Our target is a CarD family transcriptional regulator from Eubacteriales: MYQIGDNIAYPMQGAGTITDIQHSESGEETESYYILSLPFSKMNVMIPVSSSGKVGVRPVISKDEIMQVMKTLGEETQPMPSNWNRRFRENTEKLKTGDIYVVAGVVRDLVRSDRNKKLSTGENKLLNNAKQILESELVLAGGITLDEAETMVLDHI

Our starting binder is this nanobody: EVKLVESGGGLVQPGGSLRLSCAASGFTISYYIMGWYRQTPGKQRDLVADIFSSGIAIYGDSVKGRFTISRDNTKNTVYLQMNSLKPEDTAVYYCAAHDYDGSGAWYWGQGTQVTVSS

Structure prediction before any mutation:
Amino acid sequence: MYQIGDNIAYPMQGAGTITDIQHSESGEETESYYILSLPFSKMNVMIPVSSSGKVGVRPVISKDEIMQVMKTLGEETQPMPSNWNRRFRENTEKLKTGDIYVVAGVVRDLVRSDRNKKLSTGENKLLNNAKQILESELVLAGGITLDEAETMVLDHI
Amino acid sequence: EVKLVESGGGLVQPGGSLRLSCAASGFTISYYIMGWYRQTPGKQRDLVADIFSSGIAIYGDSVKGRFTISRDNTKNTVYLQMNSLKPEDTAVYYCAAHDYDGSGAWYWGQGTQVTVSS
């Protein structure tokens, strides 16, 4: 399915490179795992090969699709619920989709909200997670550094 | 009228250098993602380089490290410095502007021929 060296996106975690495929034997069953190295983390992520499709693992976007991400970042802010709990839940569900354009919208809207009025601690943590997801994918798709990806994102909001 | 005019193409020996220029009129390049693309006969147009408003550039894999895209917003001009040219760099080079924050439109120049031959 995927090979060592492939760049993939994993919903809620972000994008990374497969550095190894490890086989684990538990009893009489053998299970294979992708070992995923993320640009923003020293810790690797393990993804069962057998369930990778079900959990939404996909290849990172193309260089051409970066243009659509930038377009999404420039679009108008979407209305958010005034109720904090509903707002947090809705944004969390958006991140779970694994859709990079949906994730870009979350980043845009929370960044603009933060510029207008400081985010709560919970919203700031959510924004940081959304940024890591988006920026890691831009790093791998664009061949740029993590600092460059963050600069590019914030400049296009 | 939106217009992109490329210049600087020509014949060069392998290992040589060329600098392409793209003069834009009818719009302000600072609001656009600017880029260079190239096309060889019988093939699809390939990304050479894009440059974003931040100055951050993204390059095609075959040109990274040899080519440098830059922009001068005061002259409304985009450049492509091409070093260590190879025969496989032979193509028509097109300047592109993408209105990512507005219409979503792509604007293209007429192209300039670059030929690298021994």
């Amino acid at each position: 399915m995927y090979q060592i060296g492939d760049n993939i996106a994993y919903p809620m975690q972000g994008a990374g490179t497969i550095t190894d495929i490890q086989h684990s034997e538990s009893g009489e069953e053998t299970e294979s795992y992708y070992i995923l190295s993320l640009p923003f983390s020293k810790m690797n992520v393990m993804i069962p090969v057998s369930s990778s499709g079900k959990v939404g693992v996909r290849p990172v976007i193309s260089k051409d699709e970066i243009m659509q991400v930038m377009k999404t970042l420039g679009e108008e802010t979407q209305p958010m619920p005034s109720n904090w709990n509903r707002r947090f839940r809705e944004n969390t569900e958006k991140l779970k989709t694994g859709d990079i354009y949906v994730v870009a919208g979350v980043v845009r809207d929370l960044v603009r909200s933060d510029r207008n009025k400081k985010l709560s601690t919970g919203e700031n943590k959510l924004l940081n997670n959304a940024k890591q997801i988006l920026e890691s994918e831009l790093v791998l798709a664009g061949g740029i550094t993590l600092d460059e990806a963050e600069t590019m994102v914030l400049d296009h909001i | 009228e939106v217009k992109l005019v490329e210049s600087g193409g020509g014949l060069v020996q392998p290992g040589g250098s060329l600098r392409l220029s793209c003069a834009a009129s009818g719009f302000t390049i600072s609001y656009y993602i600017m880029g260079w693309y190239r096309q060889t006969p019988g093939k699809q147009r390939d990304l050479v380089a894009d440059i974003f408003s931040s100055g951050i550039a993204i390059y095609g894999d075959s040109v990274k490290g040899r080519f440098t895209i830059s922009r001068d917003n005061t002259k409304n001009t985009v450049y492509l410095q091409m070093n260590s040219l190879k025969p496989e760099d032979t193509a028509v080079y097109y300047c592109a502007a993408h209105d990512y924050d507005g219409s979503g439109a792509w604007y293209w120049g007429q192209g300039t021929q670059v030929t690298v031959s021994s």

Residues are numbered sequentially along each chain, without an antibody numbering scheme. All the structures and binding effects here are computed rather than measured.

The site is mostly helical. On the target, one stretch presents M67 and M70 between the lysines K63 and K71. Another presents E148, T151, M152, D155 and H156, just after a loop containing G142, G143 and I144. So picture a methionine-rich patch with charges around it. The nanobody covers it mainly with CDR2, helped by CDR1, CDR3 and the framework. We compare each variant with the best design so far, beginning with the starting sequence.

## Trial 1: I58->W

We begin in CDR2 with I58->W, and predicted affinity falls. The isoleucine rests against the target's K63, I66 and G142, whereas the tryptophan variant cannot be placed reliably. The large ring is probably too bulky for this spot between helix and loop.

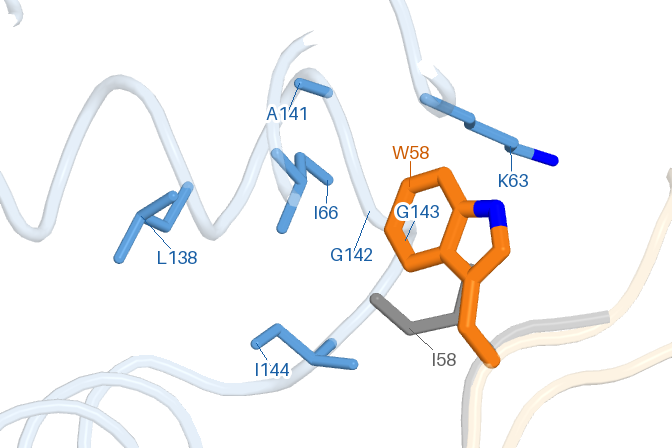
I58->W overlaid on the earlier pose, with the old side chain gray, the new one orange, and target residues including K63, I66 and G142 blue. Only one of the repeated predictions is pictured each time, with dashes for its possible hydrogen bonds; the text goes by what most predictions agree on, which may be fewer bonds.

## Trial 2: Y100->E

In CDR3, Y100->E lowers predicted affinity. The tyrosine lies against the target's M70, K71 and H156 and hydrogen-bonds to that histidine. With glutamate, the binding geometry is uncertain. A negative charge near K71 sounds attractive, but here it apparently cannot replace the ring's broad surface.

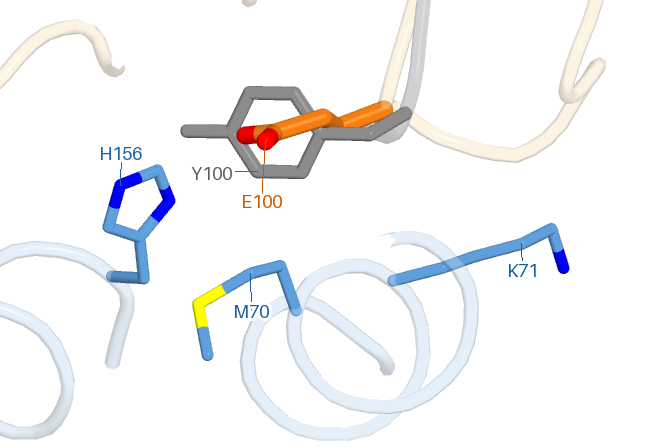
Y100->E on the earlier pose, with target M70, K71 and H156.

## Trial 3: F52->L and I58->L

Now take two CDR2 mutations together, F52->L and I58->L. Predicted affinity drops. F52 spans the target's M67, M70, M152 and H156, while I58 sits by its I66. Both positions stay hydrophobic, yet no dependable complex emerges. That suggests shape matters, though we cannot blame either mutation individually.

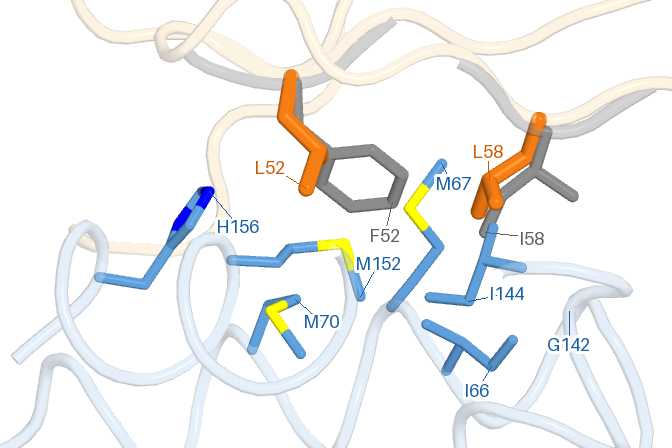
F52->L and I58->L on the earlier pose, near target I66, M67, M70 and M152.

## Trial 4: I56->L

With I56->L in CDR2, predicted affinity falls. Isoleucine nestles against the target's E148, T151 and M152, and the leucine variant has no well-defined placement. These side chains are isomers, so the fit seems to depend on where the chain branches.

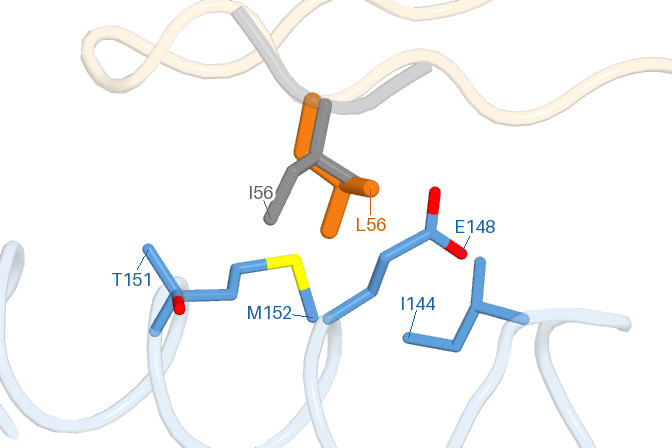
I56->L on the earlier pose, facing target E148, T151 and M152.

## Trial 5: S54->Y

Nearby in CDR2, S54->Y sends predicted affinity down. The serine touches the target's D155, but we have no trustworthy contacts for the tyrosine. A rigid, uncharged ring may be a poor partner for this acidic edge.

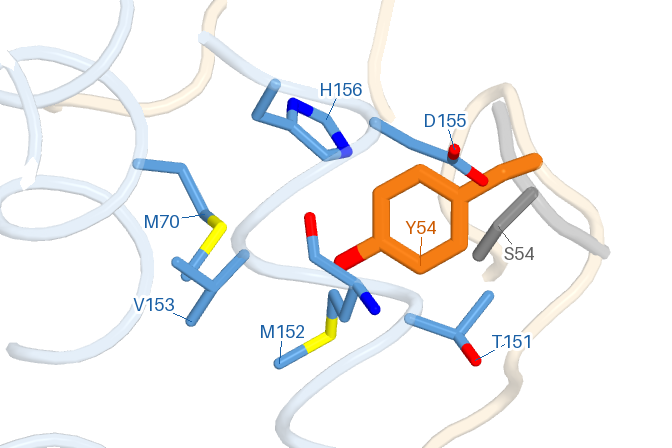
S54->Y on the earlier pose, near target T151, M152, D155 and H156.

## Trial 6: S54->T

What about S54->T? Predicted affinity falls here too. Threonine keeps the hydroxyl that serine offers beside the target's D155 and adds only a methyl group, yet the binder's placement becomes uncertain. The contacts do not explain why.

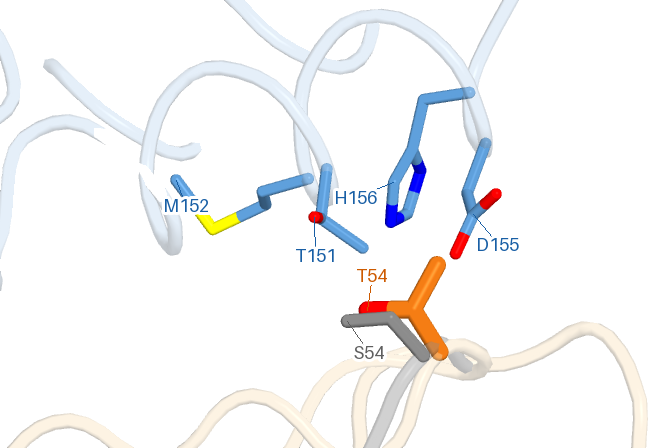
S54->T on the earlier pose, near target T151, M152 and D155.

## Trial 7: I33->M and I58->Q

Pairing I33->M in CDR1 with I58->Q in CDR2 reduces predicted affinity. I33 normally meets the target's M67, M70 and H156, and I58 its K63, I66 and G142. The variant finds no convincing fit. Extra flexibility at 33, polarity at 58, or both could be responsible.

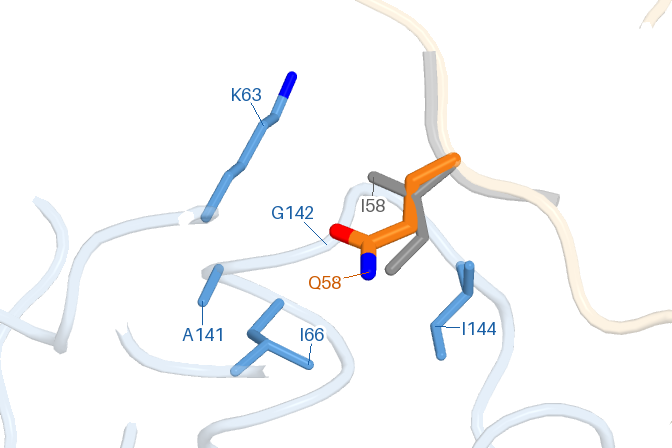
I58->Q on the earlier pose, beside target K63, I66 and G142.

## Trial 8: D50->R

We reverse a CDR2 charge with D50->R, and predicted affinity declines. The aspartate lies against the target's M67, while the arginine's contacts are unresolved. A long, positive side chain might crowd that methionine or be repelled by the target's nearby K63.

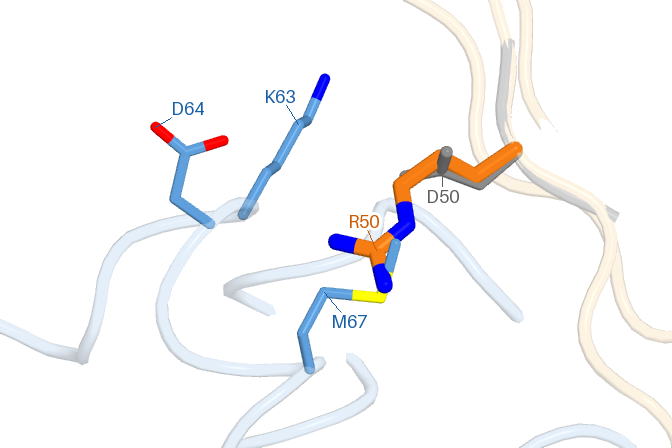
D50->R on the earlier pose, with target K63, D64 and M67.

## Trial 9: Y59->W

At the end of CDR2, Y59->W lowers predicted affinity. Y59 hydrogen-bonds to the target's K63 through its backbone, which tryptophan could also do, so the contacts leave unexplained why this variant has no reliable pose. The starting sequence remains the best design so far.

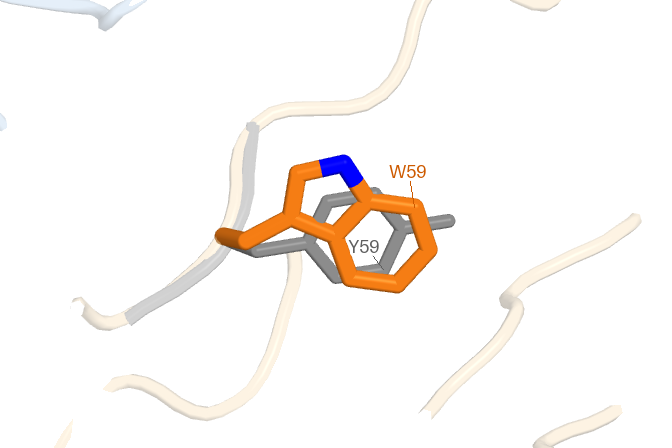
Y59->W on the earlier pose, with no target residue close enough to draw.

## Trial 10: W106->D

Back in CDR3, we make W106->D, and predicted affinity rises. Tryptophan leans on the target's M67, whereas aspartate forms a salt bridge with its K71. The binder's D50 and F52 also lose contact with M67, so the charge pair seems to outweigh some lost packing. We carry D106 forward.

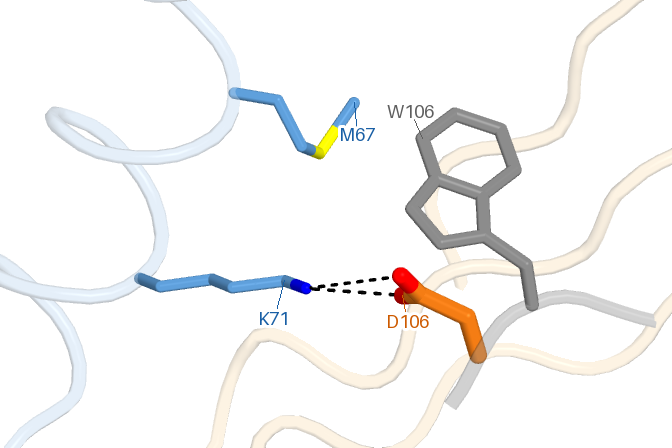
W106->D, with target M67 and K71.

## Trial 11: F52->Y and S53->Y

Adding F52->Y and S53->Y in CDR2 makes predicted affinity fall. Beforehand, F52 covers the target's M70, M152 and H156, and S53 just grazes H156. Afterwards the nanobody sits differently, with Y52 against the target's P81, R86 and E90 and Y53 against its P79. The original site may not accommodate the added hydroxyl, the added ring, or the two together.

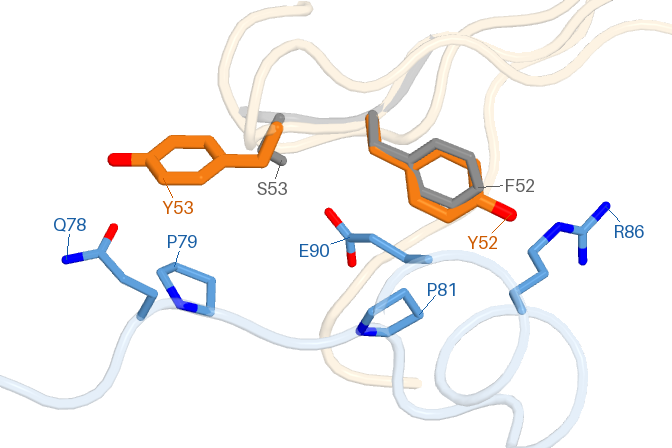
F52->Y and S53->Y, with the old binder overlaid on the new pose near target P79, P81, R86 and E90.

## Trial 12: S54->R and D106->I

Next come S54->R in CDR2 and D106->I in CDR3, and predicted affinity goes up. Where serine only brushes the target's T151, M152 and D155, arginine lies along T151 and forms a salt bridge with D155. The binder's F52 also regains the target's M67. I106, meanwhile, gives up the bridge to K71 and finds no lasting partner. Arginine looks the likelier contributor, but this trial alone cannot separate the two. Both enter the best design so far.

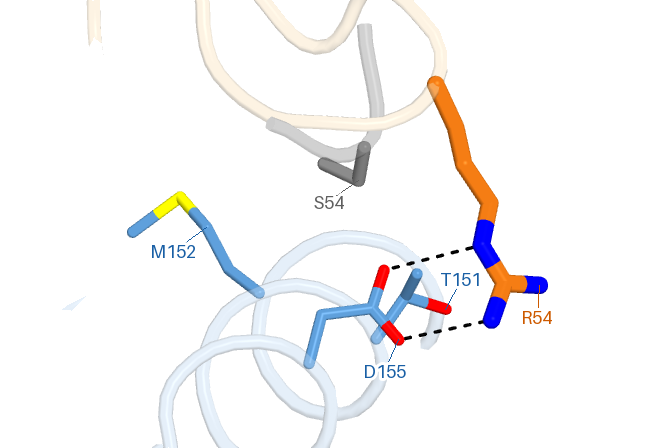
S54->R, with target T151, M152 and D155.

## Trial 13: I58->D

With I58->D in CDR2, predicted affinity falls sharply. The isoleucine contacts the target's K63, I66, G142 and M152, and the aspartate variant cannot be positioned with confidence. Despite the neighboring lysine, burying a charge in this largely nonpolar spot is probably costly.

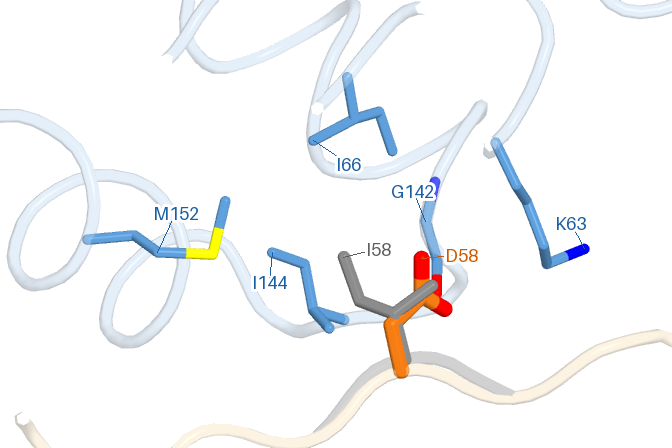
I58->D on the earlier pose, among target K63, I66, G142 and M152.

## Trial 14: I56->M

The CDR2 mutation I56->M brings a large drop in predicted affinity. Isoleucine's fit against the target's E148, T151 and M152 gives way to an uncertain arrangement. Together with the leucine result, this suggests a preference for a compact side chain branched near the backbone.

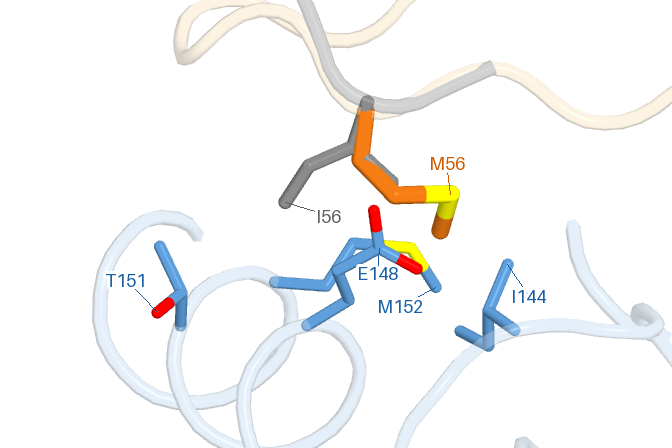
I56->M on the earlier pose, facing target E148, T151 and M152.

## Trial 15: R54->Y

Now we try R54->Y, and predicted affinity falls steeply. Tyrosine cannot reproduce arginine's salt bridge to the target's D155, and no clear binding mode results. Since the long arginine fits here, charge and flexibility likely matter more than size alone.

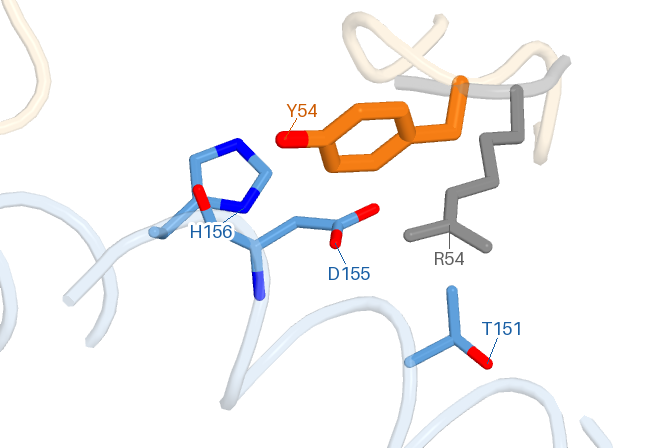
R54->Y on the earlier pose, with target T151, D155 and H156.

## Trial 16: I106->D

Returning aspartate to CDR3 with I106->D raises predicted affinity. Isoleucine has no steady partner, while aspartate restores the salt bridge to the target's K71. That lysine also gains contact with the binder's Y100 and a hydrogen bond to the backbone of its G104. We keep this variant. It differs from the trial 10 design only by R54 and ranks above it, so arginine earns its own credit too.

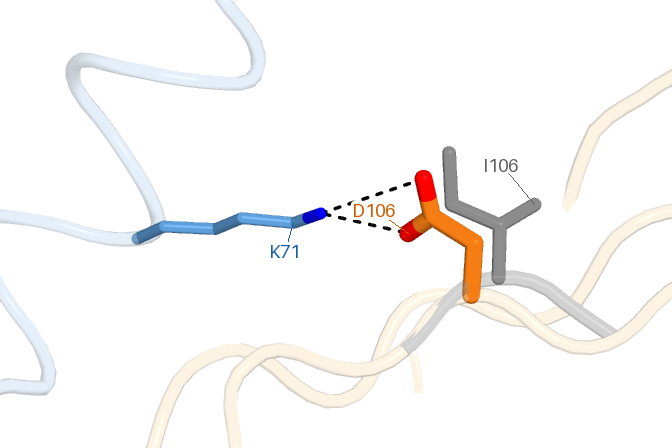
I106->D, with target K71.

## Trial 17: H98->Q

Also in CDR3, H98->Q causes a steep fall in predicted affinity. Histidine sits against the target's M67, and the glutamine variant yields no credible placement. Glutamine shares some of histidine's hydrogen-bonding ability, so the flat ring may be what suits this methionine.

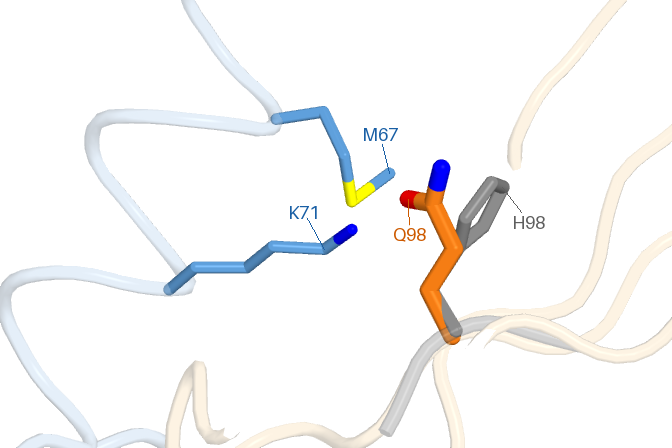
H98->Q on the earlier pose, with target M67 and K71.

## What this target wants

The best design overall carries S54->R and W106->D: EVKLVESGGGLVQPGGSLRLSCAASGFTISYYIMGWYRQTPGKQRDLVADIFSRGIAIYGDSVKGRFTISRDNTKNTVYLQMNSLKPEDTAVYYCAAHDYDGSGADYWGQGTQVTVSS

Its predicted affinity is far above that of the start, and its modelled interface is moderately confident.

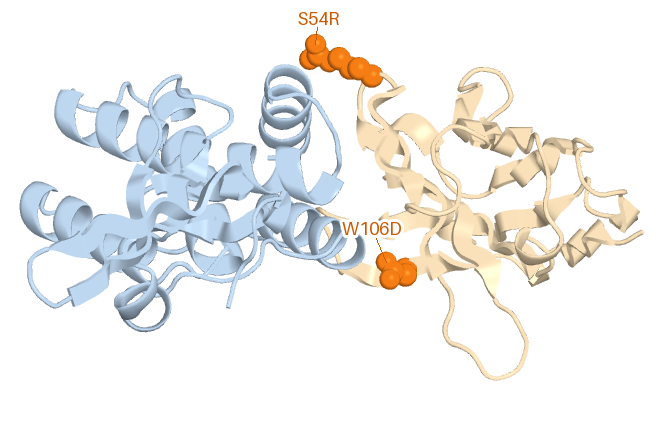
The final complex, with the target pale blue, the binder pale orange, and the mutated side chains R54 and D106 as orange spheres.

So what should you take away? At the center, the predictions favor closely fitted side chains. The binder's I33 and F52 cover the methionine patch, I56 meets the helix bearing T151 and M152, and I58 fits between the target's I66 and its loop. The rings of H98 and Y100 and the short D50 are also preferred over the replacements tried.

Around that center, the predictions favor complementary charges: arginine at binder position 54 for the target's D155, and aspartate at 106 for its K71. The framework adds a salt bridge from D61 to the target's K63, though no trial tests it.

The changes to avoid, by these predictions, are bulk or charge at 58, an acid at 100, arginine at 50, tyrosine or threonine at 54, and tryptophan at 59. Even conservative swaps at 56 are disfavored. Preserve the shapes in the middle, and pair the charges at the rim.